Mutations in an antibody Fv against an Enterococcus PTS fructose transporter subunit IIB

Target sequence, PTS fructose transporter subunit IIB: MTKIVAVTACIAGIAHTYMAKANLEKFAKKKGLDIKVETQGAMGIENKLSISDVSEADVVIFAVDTNVSERGRFDGKPILTVGTSEVVKDGEETIDEAIALINK

Starting antibody Fv sequence: VH: EVQLVESGAEVKKPGSSVKVSCKASGDTSDDATFSWVRQAPGQGLEWMGGIIPFLDMANYAQKFQGRVTITADESTSTAYMELSSLRSEDTAVYYCARTEYLDPTGEGEVPVKEVWGQGTTVTVSS VL: QSALTQPASVSGSLGQSVTISCTGSSSDGFSKLPVSWYQQHPGKAPNLMIYDNKRPSGVSNRFSGSKSGNTASLTISGLQAEDEADYYCSSEATVLDVVFGGGTKLTVL

The predicted pose of the binder on its target:
């Protein structure tokens, strides 16, 4: 099963961070894909991705409006970077773009 | 500017259901939520549940789970709250609120715009 | 989430400052959640005064929010007669998981 890990982060508040997370989870589930989403916001890192989570992932999604904390965890992985609003507006497109990175 | 208009007051018998509408007008965005908050006479605010229409995603306070259903019609910018198995203690003013979540451009900016409806009085009496 | 605790009432004199407290549960992660403050005059809908310690446009700079540990505070400086109202805190764990405090009646003397 294709495994995706993601980080969502926005500059202020928590709403787009969680809306982006929810939309990624929705469309990954719809496509039968495994996904784990870490959030980074004003309240710090939640649902933090482990070394094994990242190691097992086929692709990484950064759904972010700011810098990703502890970004070095993802070195060597294919990474799709998009804004949180783009994911909120079109989570299916985001998932499809991430899958395309696996198969290039 | 967004405005919310709720449906009119209702008088209901115990055991029946009520459905309150909340129509948003003005310049609305897709990344908003609708919340339902009630207030019994002389009491505080009580969150009942909410919906994120573009995600088709609703959640409810545990107290109301099984009795409340919240839906939305994006084409009319209208949210609905239905409360079933009414009891006298459900007599309250039922508010809807709509919160837009903004893309802030800097630190310190308030990332929301929130408006409230005028409230719908629901009276449950035999 | 567990209910938030507010004092039932507070009072202050014209021109003075008051602080209204709102205490949440550490097990709910309250210290990490955005806290909102609402003002409600009799017969009116609540009005958002503070979101995540930030003041929305149009709200007087006499209103400020802060949070330390599991206690959030609304401070109103330069009290005016129109500040007499009920005040509610709320926290959101997600945009669809919200709880309110019991409310605090502010009396301006």
């Amino acid at each position: 099963m294709t495994k995706i890990v993601a980080v969502t982060a926005c500059i202020a508040g928590i709403a787009h961070t969680y809306m982006a997370k929810a939309n990624l989870e929705k469309f990954a589930k719809k496509k039968g894909l495994d996904i784990k989403v870490e959030t980074q916001g004003a309240m710090g890192i939640e649902n933090k991705l482990s070394i094994s989570d990242v190691s097992e992932a086929d692709v990484v999604i950064f759904a972010v409006d700011t810098n990703v904390s502890e970004r070095g965890r993802f070195d060597g992985k294919p990474i799709l970077t998009v804004g949180t609003s783009e994911v909120v507006k079109d989570g299916e497109e985001t998932i499809d773009e991430a899958i395309a990175l696996i198969n290039k | 500017e967004v405005q919310l208009v709720e449906s009119g007051a209702e008088v209901k018998k115990p055991g029946s259901s009520v459905k309150v509408s909340c129509k948003a007008s003005g310049d609305t965005s897709d990344d908003a939520t609708f919340s339902w908050v009630r207030q019994a006479p002389g009491q505080g605010l009580e969150w009942m549940g909410g919906i994120i229409p573009f995600l088709d995603m609703a959640n409810y306070a545990q107290k109301f789970q099984g009795r409340v259903t919240i839906t939305a019609d994006e084409s009319t910018s209208t949210a609905y709250m239905e409360l079933s198995s009414l009891r006298s203690e459900d007599t309250a003013v039922y508010y809807c609120a709509r919160t837009e979540y903004l893309d802030p451009t800097g630190e310190g900016e308030v990332p929301v715009k929130e408006v409230w409806g005028q409230g719908t009085t629901v009276t449950v009496s035999s | 989430q567990s209910a938030l605790t507010q004092p039932a009432s507070v009072s202050g004199s014209l021109g003075q400052s008051v602080t209204i407290s709102c205490t949440g549960s550490s097990s709910d992660g309250f210290s990490k959640l955005p806290v909102s403050w609402y003002q409600q005059h009799p017969g009116k809908a609540p009005n958002l005064m503070i979101y995540d310690n930030k003041r929305p446009s149009g709200v007087s700079n006499r209103f400020s929010g802060s949070k330390s540990g599991n206690t959030a505070s609304l401070t109103i400086s330069g009290l005016q007669a129109e500040d007499e109202a009920d005040y509610y805190c709320s926290s959101e764990a997600t945009v669809l998981d919200v709880v309110f405090g019991g409310g605090t009646k502010l009396t301006v003397l």

The modeled site was largely helical. Binder residues carry the prefix H: (heavy chain) or L: (light chain) and are numbered sequentially along each chain; target residues have no prefix. In the starting design, CDR-H2 placed H:F54 against M19 and V88, H:L55 against N23 and H:M57 against A22. The target histidine H16 formed hydrogen bonds with H:D31 and H:D103, the latter also bonding to S85. H:Y101 and L:V95 both covered A15 and M19, while H:P104 met A12 and L:K32 met M43. All structures and effects on binding were computed, and none was tested experimentally.

Trial 1 combined H:Y101K and H:G106A in CDR-H3 and was predicted to be deleterious. The tyrosine had rested on A15 and M19 and made a backbone hydrogen bond to H16, whereas the glycine had no stable contact. The variant could not be placed reliably on the target. A charged lysine may suit this nonpolar patch poorly, although its effect was not isolated.

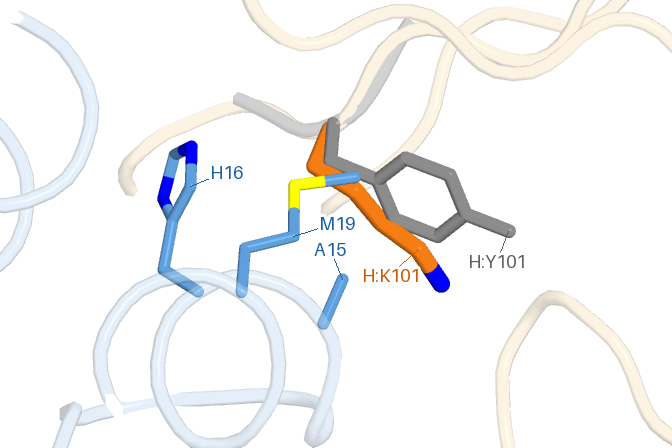
H:Y101K overlaid on the earlier pose near A15, H16 and M19, with the old side chain gray, the new one orange and target residues blue. Here and below, any dashes link polar atoms that lie close in one sampled model; the text follows the consensus of the predictions, so the two can differ.

In trial 2, H:L55Y with L:L33I was disfavored by the calculation. H:L55 had lain against N23, and L:L33 in CDR-L1 had only grazed M43. The aromatic ring may have been too bulky, but the modeled arrangement was too uncertain to show this.

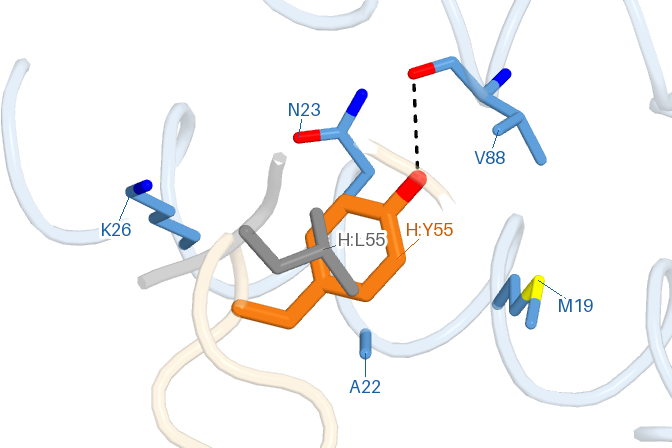
H:L55Y with target residues M19, A22, N23, K26 and V88.

Trial 3 paired H:Y101N with L:A93S and gave a predicted loss. L:A93 in CDR-L3 had made only marginal contact with I14, and no dependable complex emerged for the variant. Like lysine, asparagine lacks the broad ring that had covered A15 and M19, a possible common cause of both losses.

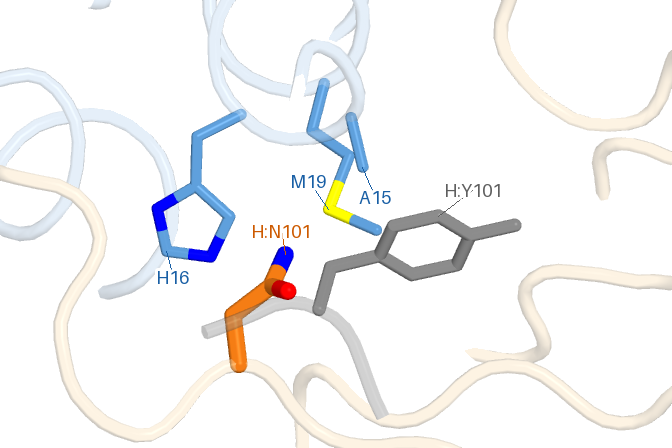
H:Y101N beside target residues A15, H16 and M19.

The trial 4 variant, carrying H:L55I and H:L102M, was predicted to bind more weakly. Both mutations preserved hydrophobic character, one at the N23 contact and the other at a CDR-H3 position that brushed H16. Even so, the binding geometry became uncertain, and the contacts did not explain why.

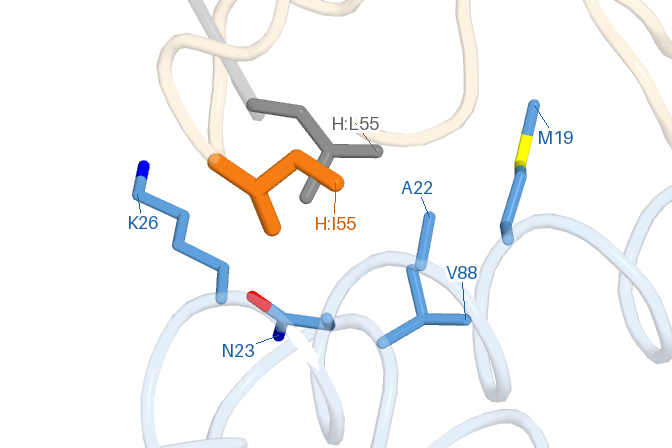
H:L55I with target residues M19, A22, N23, K26 and V88.

Trial 5 introduced H:F54S alone, which the calculation disfavored. Phenylalanine had lain across M19 and V88, and without it the Fv had no well-defined position. Serine was probably too short to cover that hydrophobic surface.

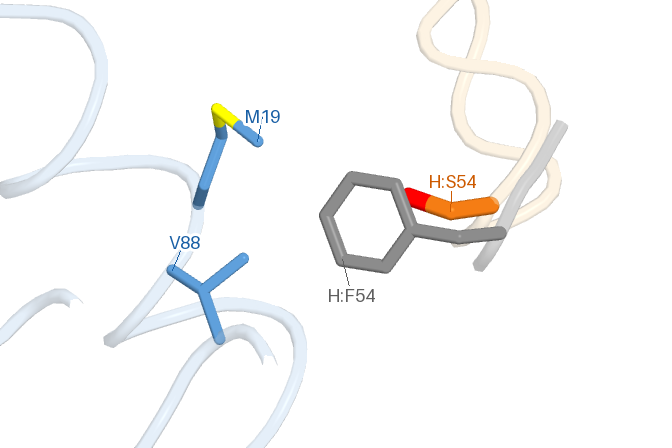
H:F54S near target residues M19 and V88.

In trial 6, H:F54M and L:E92W together produced a predicted loss. A flexible chain replaced the ring on M19 and V88, while a large indole replaced a CDR-L3 glutamate that had scarcely reached I14. The new contacts could not be trusted, and either mutation could have been responsible.

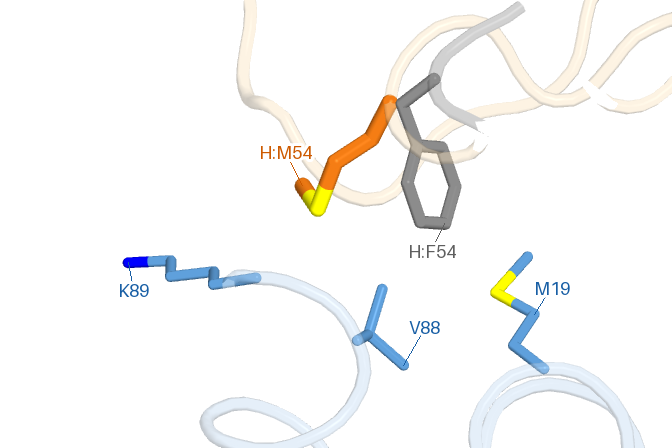
H:F54M near target residues M19, V88 and K89.

Trial 7, H:D31S with H:L102I, was predicted to be deleterious. Both positions had bordered H16, the CDR-H1 aspartate through a hydrogen bond and the leucine through a glancing contact. Without a reliable model of the complex, the effects of shortening one side chain and moving the branch of the other remained unclear.

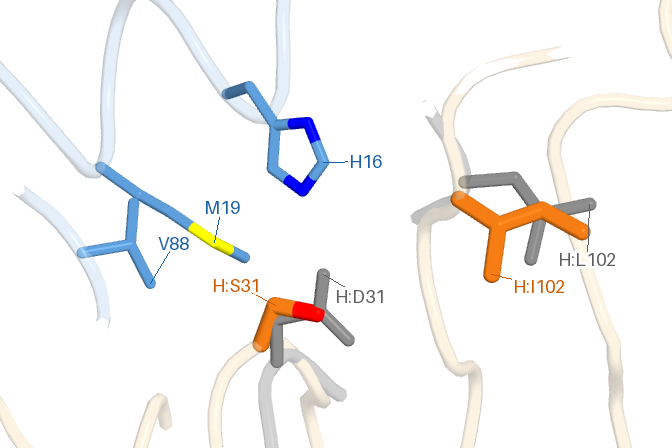
H:D31S and H:L102I with target residues H16, M19 and V88.

H:L102Y, the only mutation in trial 8, was disfavored by the calculation. The leucine had contributed little against H16, yet the tyrosine variant found no convincing placement. Lost contact hardly accounted for this; the loop may have had difficulty accommodating a ring.

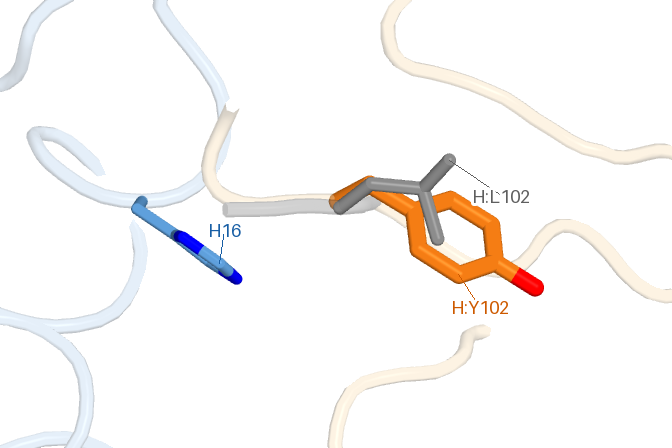
H:L102Y beside target residue H16.

Trial 9 made H:L55E, and the variant was predicted to bind more weakly. Its orientation on the target was unresolved. A carboxylate is costly to remove from water, which may have made it a poor substitute for leucine against N23. The starting Fv remained the best design so far.

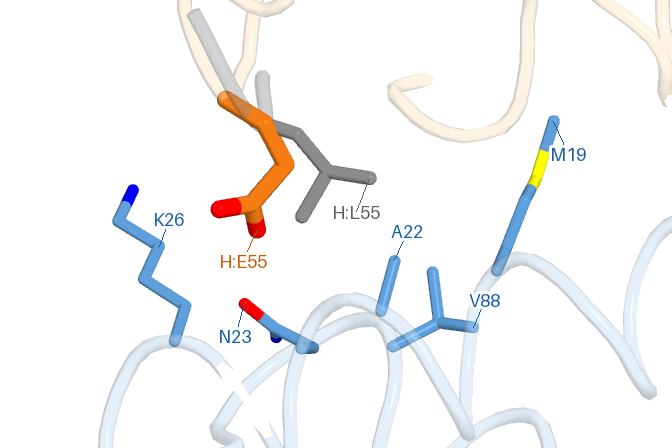
H:L55E overlaid on the earlier pose, with target residues M19, A22, N23, K26 and V88.

In trial 10, H:D31V was predicted to be beneficial. The aspartate's hydrogen bond to H16 gave way to valine packing against M19 and V88, and the backbone hydrogen bond between H:Y101 and H16 also disappeared. Nonpolar contact apparently outweighed those bonds. This reading also fitted trial 7, where serine removed the carboxylate without supplying a hydrophobic surface. H:D31V was carried forward.

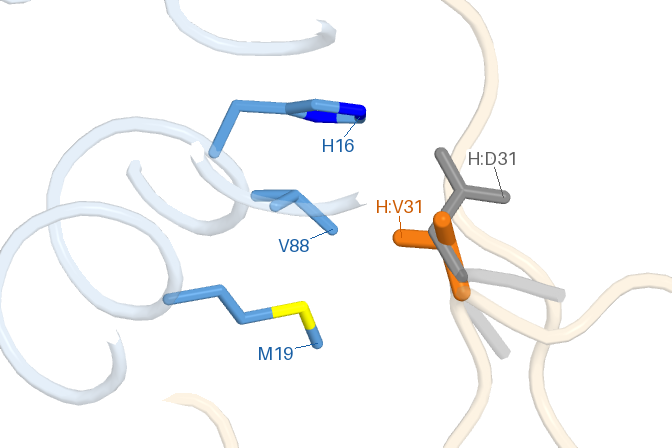
H:D31V with target residues H16, M19 and V88.

Trial 11 added H:F54R and H:L102G, for a predicted gain. In the preceding model, H:F54 had contacted M19 and V88 and made a backbone hydrogen bond to K26. Arginine instead lay along V88 and K89 and hydrogen-bonded to the K89 backbone. Glycine replaced the leucine's faint contact with H16 by a backbone hydrogen bond. Nearby, H:D30 gained packing with K89, H:V31 with H16 and H:L55 with M19. This trial could not divide the credit, and both mutations entered the best design so far.

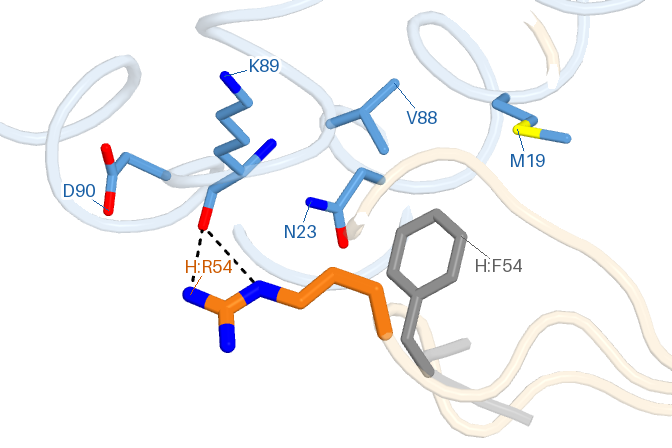
H:F54R with target residues M19, N23, V88, K89 and D90.

Trial 12 made the reversion H:R54F, which was disfavored by the calculation. Phenylalanine resumed its contacts with M19, V88 and K26, but those with K89 vanished. H:D30 also left K89, H:V31 left H16, and H:L55 lost a backbone hydrogen bond to K26, although L:K32 gained contact with A42. Because H:G102 stayed, the comparison isolated a preference for arginine in this background. Its long aliphatic stem and hydrogen-bonding tip probably offered a combination that phenylalanine, methionine and serine lacked. H:R54 was retained.

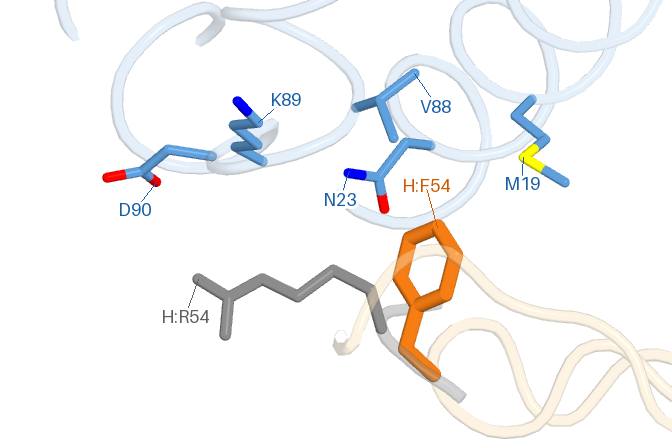
H:R54F with target residues M19, N23, V88, K89 and D90.

With H:G102L and L:V95P, the trial 13 variant was predicted to bind more tightly. The restored leucine again only skimmed H16, giving up the glycine's hydrogen bond, and H:D103 lost its bond to S85. Proline in CDR-L3 covered A15, Y18 and M19, just as valine had in the preceding model. The contacts therefore did not explain the gain. Proline may have stiffened the loop in a suitable shape, but neither mutation was tried alone. Both were carried forward.

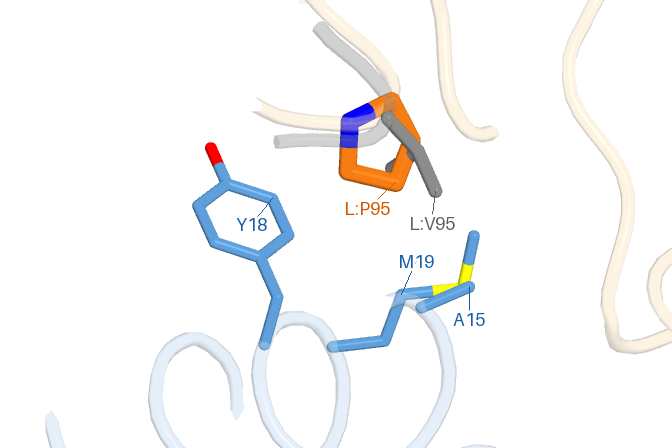
L:V95P beside target residues A15, Y18 and M19.

Trial 14 combined H:M57I with L:P95Y and gave a large predicted loss. Methionine had spanned Y18 and A22, whereas the shorter, branched isoleucine hardly reached A22. Tyrosine kept the proline's contact with Y18 but gave up A15 and M19, and H:R54 lost its packing against V88. Thinner hydrophobic coverage from both chains was a likely cause.

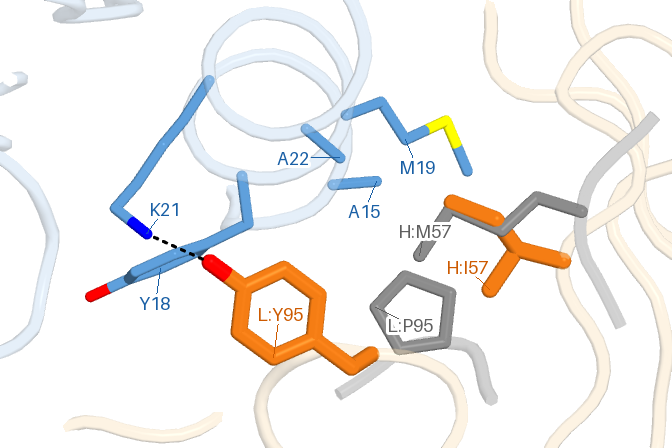
L:P95Y and H:M57I with target residues A15, Y18, M19, K21 and A22.

In trial 15, L:P95L alone was predicted to be strongly deleterious. Leucine retained A15 and M19 but lost Y18, as did H:M57 and L:T94, and H:R54 again came away from V88. As with tyrosine, a larger side chain or the loss of proline's backbone constraint may have disturbed packing well beyond the mutated position.

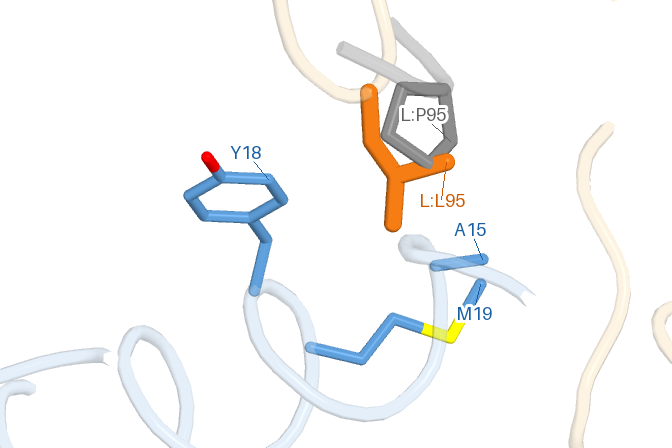
L:P95L beside target residues A15, Y18 and M19.

The best design overall came from trial 13. It differed from the start by H:D31V, H:F54R and L:V95P, had a confidently modeled interface, and was strongly favored over the starting Fv by the calculation.

Final sequence: VH: EVQLVESGAEVKKPGSSVKVSCKASGDTSDVATFSWVRQAPGQGLEWMGGIIPRLDMANYAQKFQGRVTITADESTSTAYMELSSLRSEDTAVYYCARTEYLDPTGEGEVPVKEVWGQGTTVTVSS VL: QSALTQPASVSGSLGQSVTISCTGSSSDGFSKLPVSWYQQHPGKAPNLMIYDNKRPSGVSNRFSGSKSGNTASLTISGLQAEDEADYYCSSEATPLDVVFGGGTKLTVL

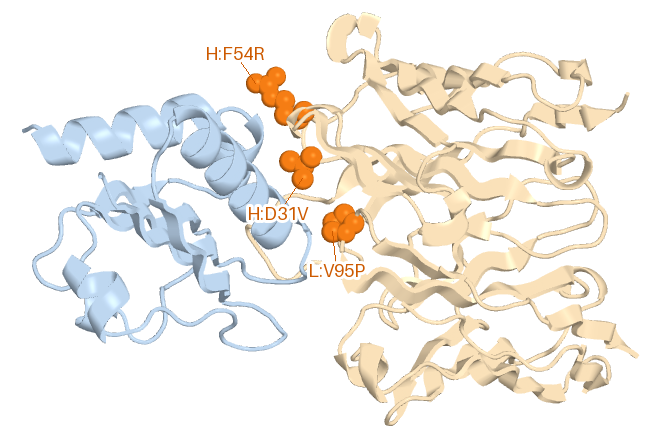
The whole final complex, with the target pale blue, the binder pale orange and side chains that differ from the start as orange spheres.

Overall, the predictions favored close nonpolar coverage of A15, Y18, M19, A22 and V88, with polar contacts alongside. They preferred a small hydrophobic side chain at H:31, where valine finally lay against H16 and V88. At H:54 they preferred arginine, which packed along V88 and K89, bonded to the K89 backbone and formed a salt bridge with D90. At L:95 they favored compact proline over A15, Y18 and M19. The interface also rested on aromatic H:Y101 over A15 and M19, aliphatic H:L55 against M19 and N23, and the long H:M57 across Y18 and A22. H:I52, H:P104, L:K32, L:P34 and L:T94 made further contacts but were never varied.

Single mutations argued against serine at H:54, glutamate at H:55, tyrosine at H:102 and especially leucine at L:95. Lysine or asparagine at H:101, isoleucine at H:57 and tyrosine at L:95 were disfavored only in paired mutations, so that evidence was less direct. The predictions did not require every hydrogen bond to H16 to be kept, whereas the largest predicted losses accompanied reduced packing around Y18 and V88.